# Substitutions in a minibinder against a Rap1a domain protein

The target is a Rap1a immunity protein domain-containing protein from Pseudomonas.

Target sequence: MKAWMAVALIGAMTTSGVTPLALAAPQPGTGHELYQNCKESIGASGRNTIPSGTDMLSVGLCLGLIEGVKKTIAILQTGMSARDTQVCWPESGLTNGQGALIAINYLDRNPARLNEDQTTVVILAFKDAFPCKG

Starting binder sequence: DPEDERIVAEIRAELEAVGVEVLSLEITVSPDPESGGLLYRAELIMRVVDDAGGGLIEYTKIVENTDKDEFYQNLIGSMIFLVFFFRPMNV

Here is the predicted structure of the unmutated complex.
Amino acid sequence: MKAWMAVALIGAMTTSGVTPLALAAPQPGTGHELYQNCKESIGASGRNTIPSGTDMLSVGLCLGLIEGVKKTIAILQTGMSARDTQVCWPESGLTNGQGALIAINYLDRNPARLNEDQTTVVILAFKDAFPCKG
Amino acid sequence: DPEDERIVAEIRAELEAVGVEVLSLEITVSPDPESGGLLYRAELIMRVVDDAGGGLIEYTKIVENTDKDEFYQNLIGSMIFLVFFFRPMNV
């Protein structure tokens, strides 16, 4: 009765071993992945609805990296000066959402860095946003 | 509803602990003609300081579901996301 539908479904699901998506996908752990994850975080903050499960993973990857880098720099600063880390935090502090926006804006201004390591990009974005004076 | 009051108080406490002012959080239950059952709805209005601009930003978040268990799971999920998003990075 529905043999052509079953064959069509099997045919539509049987793709070759090489897909354009795998070749076009951004390298994991790069500024491109960071950009996408943090764009989802900012977008979710502006929507009235809760992100889906896969979108929540992207949000967590962004905000987790932002918080992790911030706290690591802060821990290092208890043993070395803020000047030595080259990041001088504002007195008002910084939310993880603001950190995500800083990373996005940095990559918008520095698209050549999209292929760099995402942790390196976050560090550079913070140095750019919060330079030490004097 | 006493359970709703406890959940509202807990969400308010968690958000205020990270510097988010909860202006209102209201849970309502109404008939849903499309499903023939009930619609569970929460509306959260909150305000945060925008240090970059020196002003205040208001956010509205809405959680709706006809399934009661999914509604409360999504409401808690919203709190977890918002707490994480607004957690300060001060040192």

The structures and binding effects described here are computed, so treat them as plausible estimates rather than measurements.

## Binder helix 2 and strand 3

Step 1. Binder Phe81, in helix 2, rests against target Ala44, Ser45 and Val59. Is the F81A variant predicted to bind more strongly than the starting design?

Prediction: No, it appears to bind more weakly, and its position on the target is uncertain. Alanine probably leaves empty the space the ring fills. The starting design remains the baseline, which changes only when a variant improves on it.

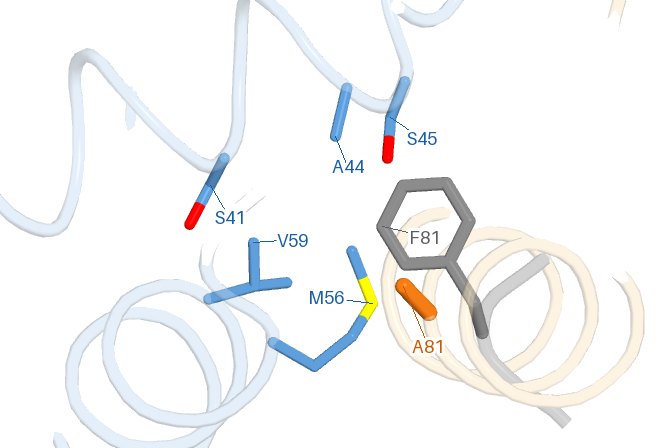
F81A near target Ala44, Ser45 and Val59, with the old side chain gray, the new one orange and target residues blue. The close-ups each come from a single predicted structure, whose polar contacts are dashed; a bond that most other predictions lack is treated as absent in the text.

Step 2. Binder Lys61, in strand 3, hydrogen bonds to the backbone of target Ala44, Ser45 and Arg47, and lies against Arg47 and Asn48. Does K61Y leave binding better or worse than the baseline?

Prediction: Worse, with no reliable placement. Lysine's flexible, amine-tipped side chain can reach several backbone carbonyls at once, which a rigid tyrosine probably cannot.

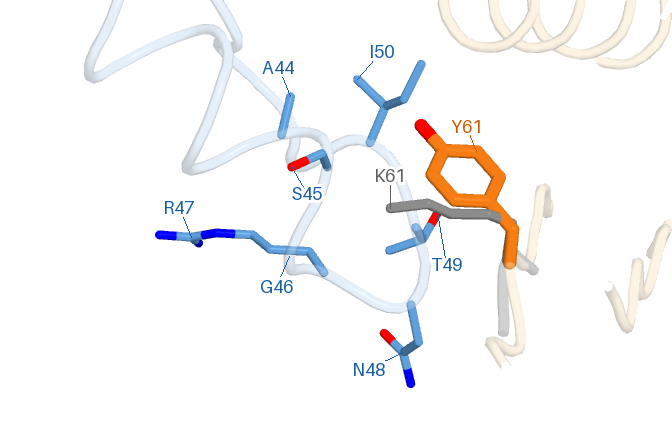
K61Y beside target Ala44, Ser45, Arg47 and Asn48.

Step 3. Binder Thr60, in the same strand, only grazes target Asn48. Is binding increased, decreased or unchanged by T60L?

Prediction: Decreased, and the bound arrangement is unclear. So faint a contact does not explain the loss; perhaps beta-branched threonine supports the strand better.

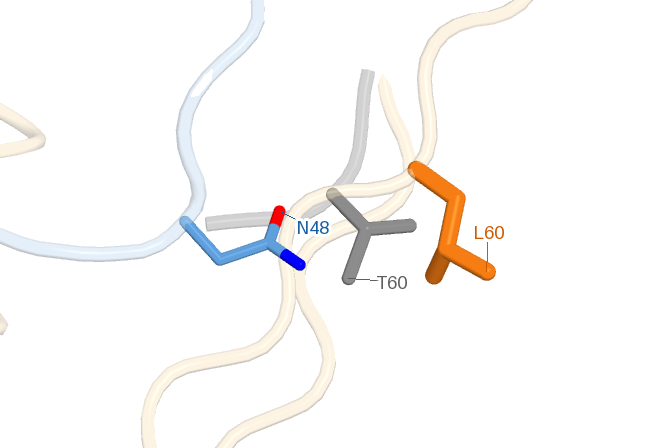
T60L beside target Asn48.

Step 4. Binder Phe85 nestles among target Ile42, Ser45, Leu63 and Gly97, its backbone bonded to that of Gly97. Binder Phe81 covers the adjoining patch. Are F81M and F85M together predicted to strengthen binding?

Prediction: No, binding appears weaker, with no dependable new contacts. Methionine is also hydrophobic, so ring shape or rigidity may matter at one or both positions.

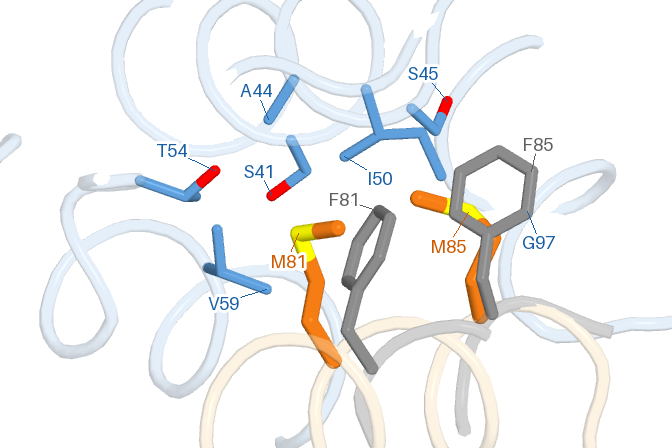
F81M and F85M near target Ala44, Ser45, Val59 and Gly97.

Step 5. Binder Ser78 brushes target Ile50, a helical turn from where binder Phe81 meets target Val59. With S78Q and F81H, is the binder expected to hold the target better or worse than the baseline does?

Prediction: Worse, and where it sits is uncertain. Histidine's smaller, more polar ring may suit this largely nonpolar patch poorly, though S78Q could contribute.

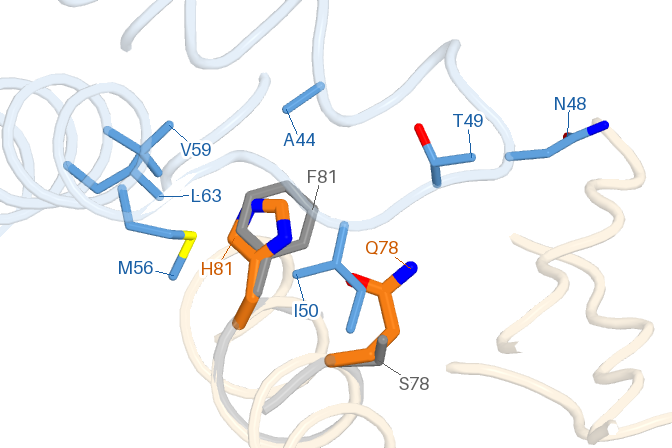
S78Q and F81H, overlaid on the earlier pose, near target Ile50, Met56 and Val59.

## The end of helix 2 and the tail

Step 6. Binder Phe84 contacts target Leu63 and bonds through its backbone to target Asn96. In the binder's tail, Met89 lies against target Lys70 and Leu94, pairing backbones with the latter. Do F84N and M89Y increase binding, decrease it or leave it unchanged?

Prediction: They decrease it. Without a trustworthy structure, this pair alone cannot show whether removing one ring or adding the other is responsible.

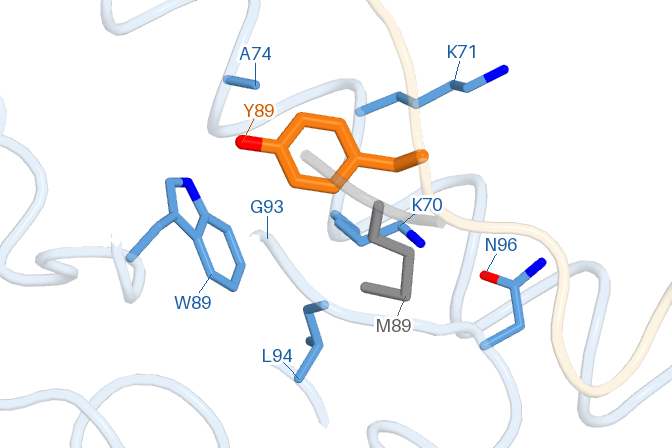
M89Y among target Lys70, Trp89 and Leu94.

Step 7. F84N alone replaces the binder ring beside target Leu63 with a small amide. Is this variant predicted to bind more strongly?

Prediction: No, it appears comparable and is not kept. The backbone bond to target Asn96 survives, and binder Phe81 picks up the lost contact with target Leu63. This points to M89Y as the likely problem in step 6, perhaps because tyrosine fits less readily than flexible methionine.

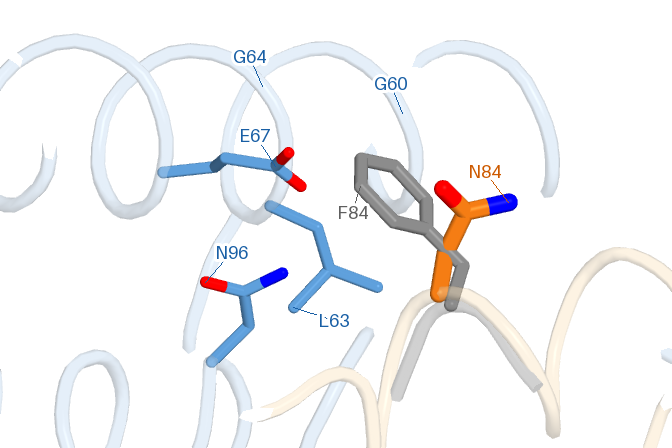
F84N near target Leu63, Glu67 and Asn96.

Step 8. Binder Phe85 sits against target Ile42 and Leu63, while binder Asn90 has no lasting partner. Is binding better or worse with F85Q and N90R?

Prediction: Worse, with the complex poorly defined. Putting a polar amide in the ring's hydrophobic seat is the likelier cause, although neither substitution is tested alone.

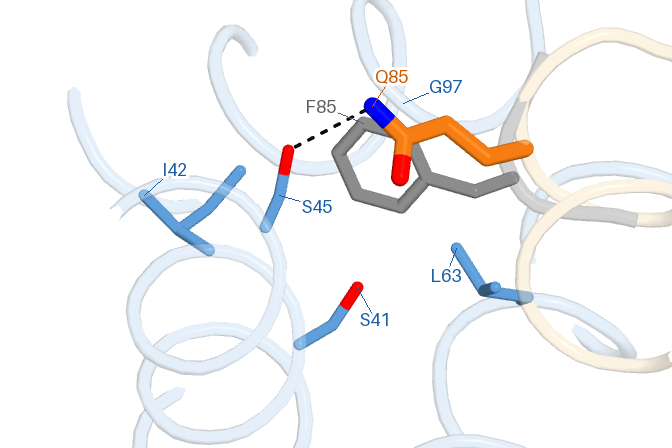
F85Q among target Ile42, Ser45, Leu63 and Gly97.

Step 9. Binder Phe86 skims target Thr95. Binder Arg87 forms a salt bridge with target Glu67 and pairs backbones with target Asn96. Is binding increased, decreased or unchanged by F86Y and R87Q?

Prediction: Increased, and both enter the baseline. Binder Tyr86 still only skims Thr95. Binder Gln87 gives up the salt bridge, keeps the Asn96 bond and adds one from its backbone to target Lys70. Binder Phe81 gains target Met56 and Leu63, while binder Met89 loses its packing against target Leu94. The helix may be settling more favorably, but neither substitution can take sole credit.

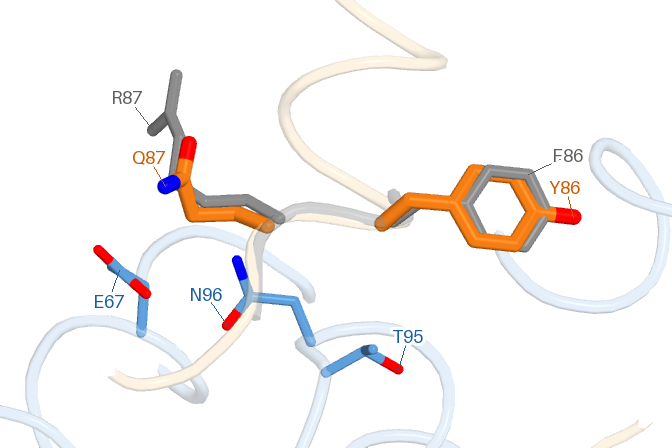
F86Y and R87Q near target Glu67, Thr95 and Asn96.

## Across the strand, helix and tail

Step 10. Binder Lys61 now bonds to the backbone of target Ser45 and Arg47, and binder Phe85 still meets target Ile42 and Leu63. Is the variant with K61T and F85T predicted to bind more strongly?

Prediction: No, it appears to bind far more weakly and cannot be placed reliably. Threonine is probably too short for either job.

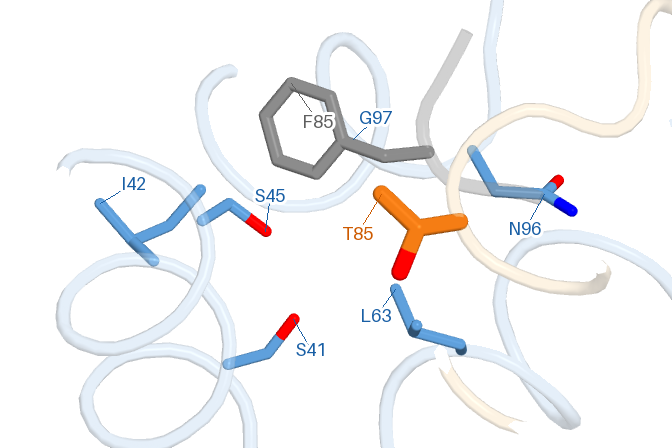
F85T near target Ile42, Ser45 and Leu63.

Step 11. Binder Val63, in strand 3, leans on target Ile50, and binder Tyr86 lightly touches target Thr95. Do V63F and Y86Q leave binding better or worse?

Prediction: Far worse, with no clear bound geometry. Phenylalanine may crowd Ile50, or losing the ring at 86 may unsettle the binder itself.

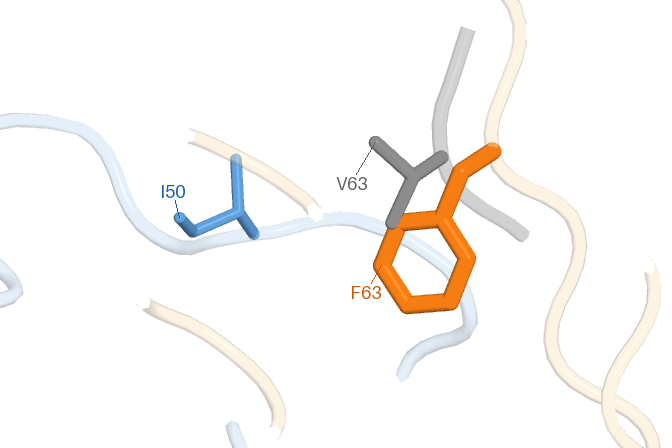
V63F beside target Ile50.

Step 12. Binder Lys61 holds the target backbone at Ser45 and Arg47, while the binder's terminal Val91 rests on target Ala74. Do K61S and V91P increase binding, decrease it or leave it unchanged?

Prediction: They decrease it greatly, leaving the contacts uncertain. Serine's short reach is a plausible cause, consistent with the other Lys61 replacements, though proline may also distort the tail.

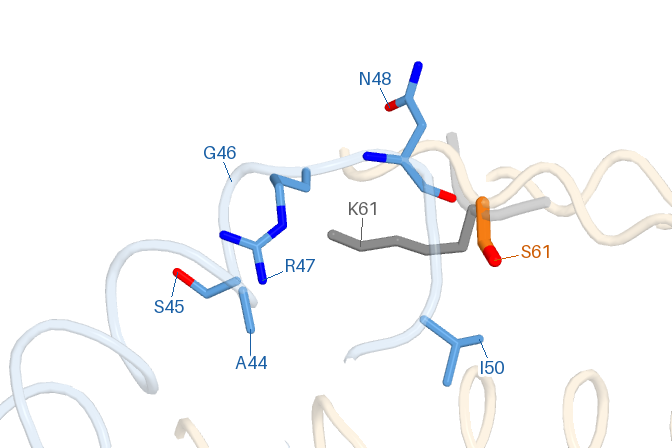
K61S, overlaid on the earlier pose, near target Ser45, Arg47 and Asn48.

Step 13. Binder Ser78 now sits against target Ile50, and binder Phe81 spans target Ala44, Ser45, Met56, Val59 and Leu63. Are S78T and F81R expected to strengthen binding?

Prediction: No, binding appears far weaker, and no convincing arrangement emerges. Burying arginine's charge against nonpolar side chains is probably costly; threonine's share is unknown.

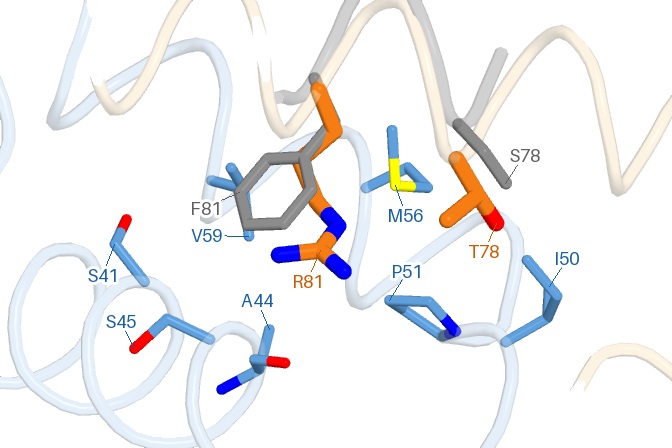
S78T and F81R near target Ile50, Met56 and Val59.

Step 14. Binder Thr60 just reaches target Asn48, and the backbone of binder Gln87 bonds to target Lys70 and Asn96. Is binding better or worse with T60L and Q87L?

Prediction: Far worse, with the placement in doubt. T60L is unfavorable alone in step 3, so the loss cannot be assigned to leucine at 87, although it may suit those polar surroundings poorly.

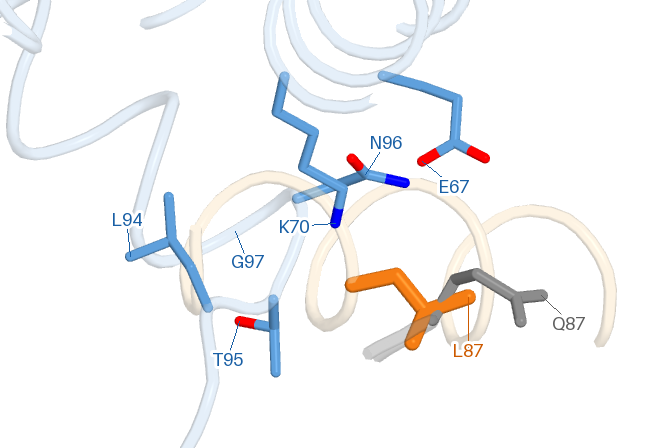
Q87L, overlaid on the earlier pose, near target Glu67, Lys70 and Asn96.

Step 15. Binder Asn90 now makes glancing contact with target Lys71. Is binding increased, decreased or unchanged by N90Q?

Prediction: About unchanged, so the baseline stands. The glutamine finds no consistent partner, and binder Val63 loses touch with target Ile50. Neither amide seems to contribute much here.

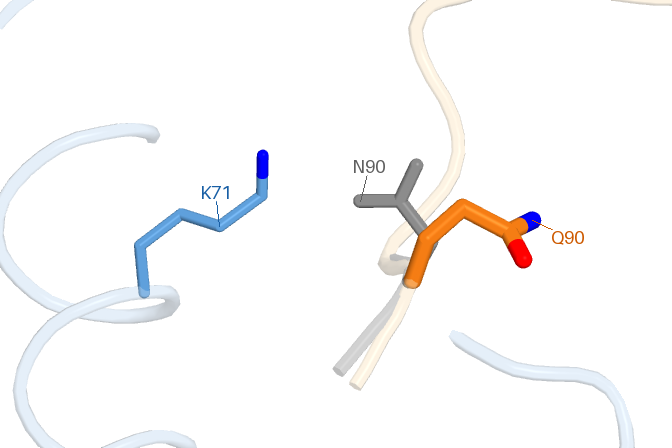
N90Q beside target Lys71.

## The contact face of helix 2

Step 16. Binder Ser78 meets target Ile50. Binder Phe84 now lies along target Leu63, Gly64 and Glu67, with its backbone bonded to target Asn96. Are S78L and F84Y predicted to strengthen binding?

Prediction: No, binding appears comparable, and the pair is not kept. Both positions retain their partners, while binder Val63 parts from target Ile50. The substitutions could each be neutral, or could cancel.

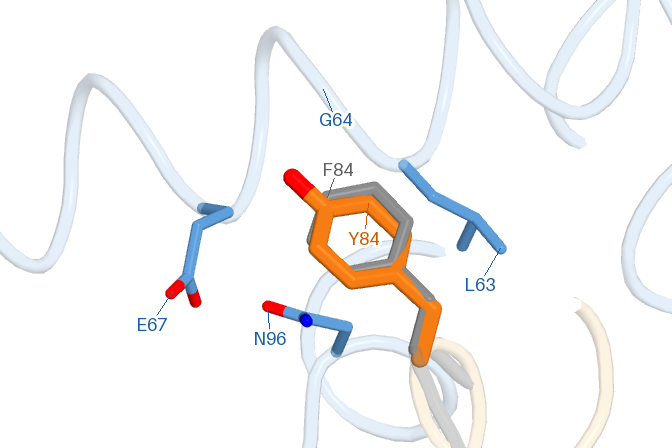
F84Y near target Leu63, Gly64, Glu67 and Asn96.

Step 17. S78L alone replaces the binder's small polar serine beside target Ile50. Does it leave binding better or worse than the baseline?

Prediction: Better, and it is carried forward. Binder Leu78 keeps the Ile50 contact, although binder Val63 again loses it. Leucine probably offers isoleucine a broader hydrophobic surface. By comparison, F84Y seems to cancel this gain in step 16, for reasons the contacts do not reveal.

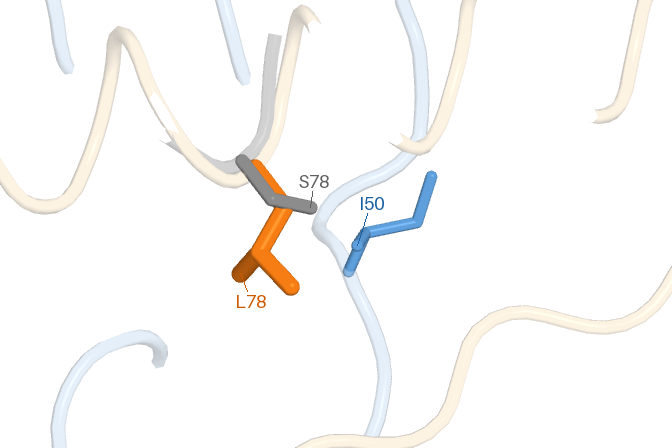
S78L beside target Ile50.

## The edges of the interface

Step 18. Binder Asp51, in a loop, touches and hydrogen bonds to target Gln98. Is binding increased, decreased or unchanged by D51P?

Prediction: Increased, so D51P joins the baseline. Proline stays against Gln98 without the hydrogen bond, and binder Tyr59 gains contact with target Gly46. A stiffer loop may more than repay the lost bond.

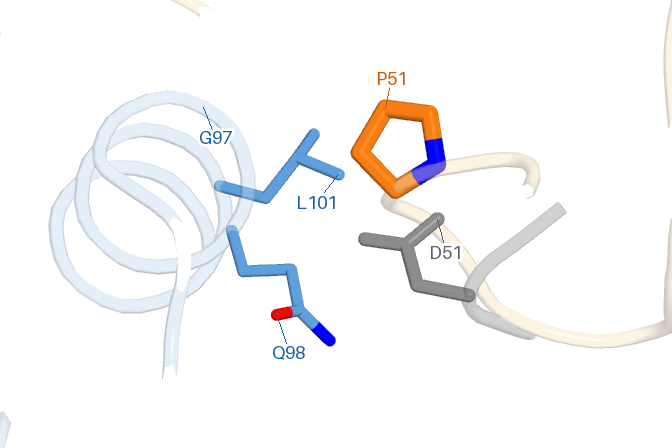
D51P near target Gly97, Gln98 and Leu101, with the old binder overlaid on the new pose.

Step 19. Binder Tyr59, in strand 3, rests on target Gly46, while binder Gly77, in helix 2, has no regular partner. Is the variant with Y59R and G77K predicted to bind more strongly?

Prediction: Yes, it appears to, and both are kept. Binder Arg59 retains Gly46 and adds a hydrogen bond to the backbone of target Ser45; binder Lys77 only grazes target Met56. The new bond may help, as may replacing glycine within a helix, but the effects are not separated.

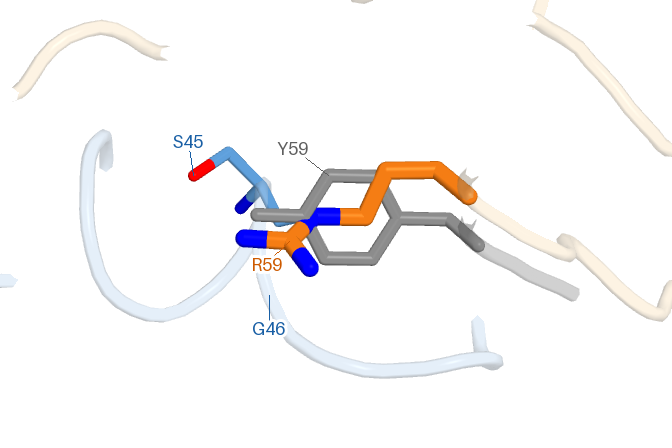
Y59R beside target Ser45 and Gly46.

## The whole interface

The best design of the series carries D51P, Y59R, G77K, S78L, F86Y and R87Q, and is predicted to bind far better than the start.

Final binder sequence: DPEDERIVAEIRAELEAVGVEVLSLEITVSPDPESGGLLYRAELIMRVVDPAGGGLIERTKIVENTDKDEFYQNLIKLMIFLVFFYQPMNV

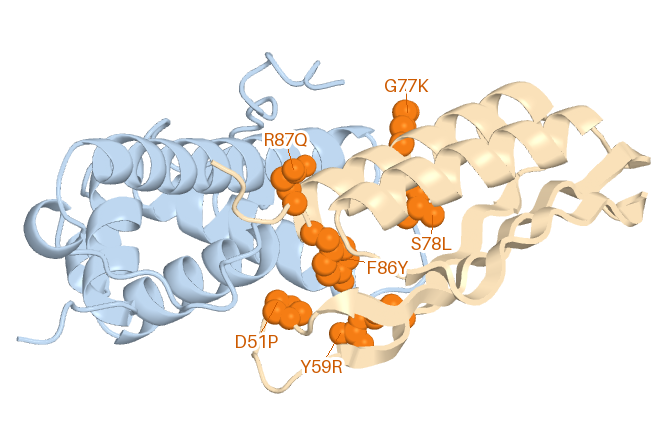
The final complex, with the target pale blue, the binder pale orange and side chains that differ from the start as orange spheres.

The predictions favor a hydrophobic face on binder helix 2: Phe81 against target Met56, Val59 and Leu63, Phe85 against target Ile42 and Leu63, and Leu78 against target Ile50. Beside it, they favor long hydrogen bond donors, binder Lys61 and Arg59, reaching the target backbone around Ser45.

Further along, the binder's backbone bonds to target Asn96 from positions 84 and 87, and to target Leu94 from position 89. Binder position 84 tolerates asparagine, whereas 89 appears to prefer methionine to tyrosine. Binder Gln87, paired with Tyr86, is favored despite a lost salt bridge, as is Pro51 despite a lost hydrogen bond.

Although much of the evidence comes from paired substitutions, the predictions argue against smaller, polar or charged replacements for binder Phe81 and Phe85, short or aromatic replacements for Lys61, and leucine at position 60.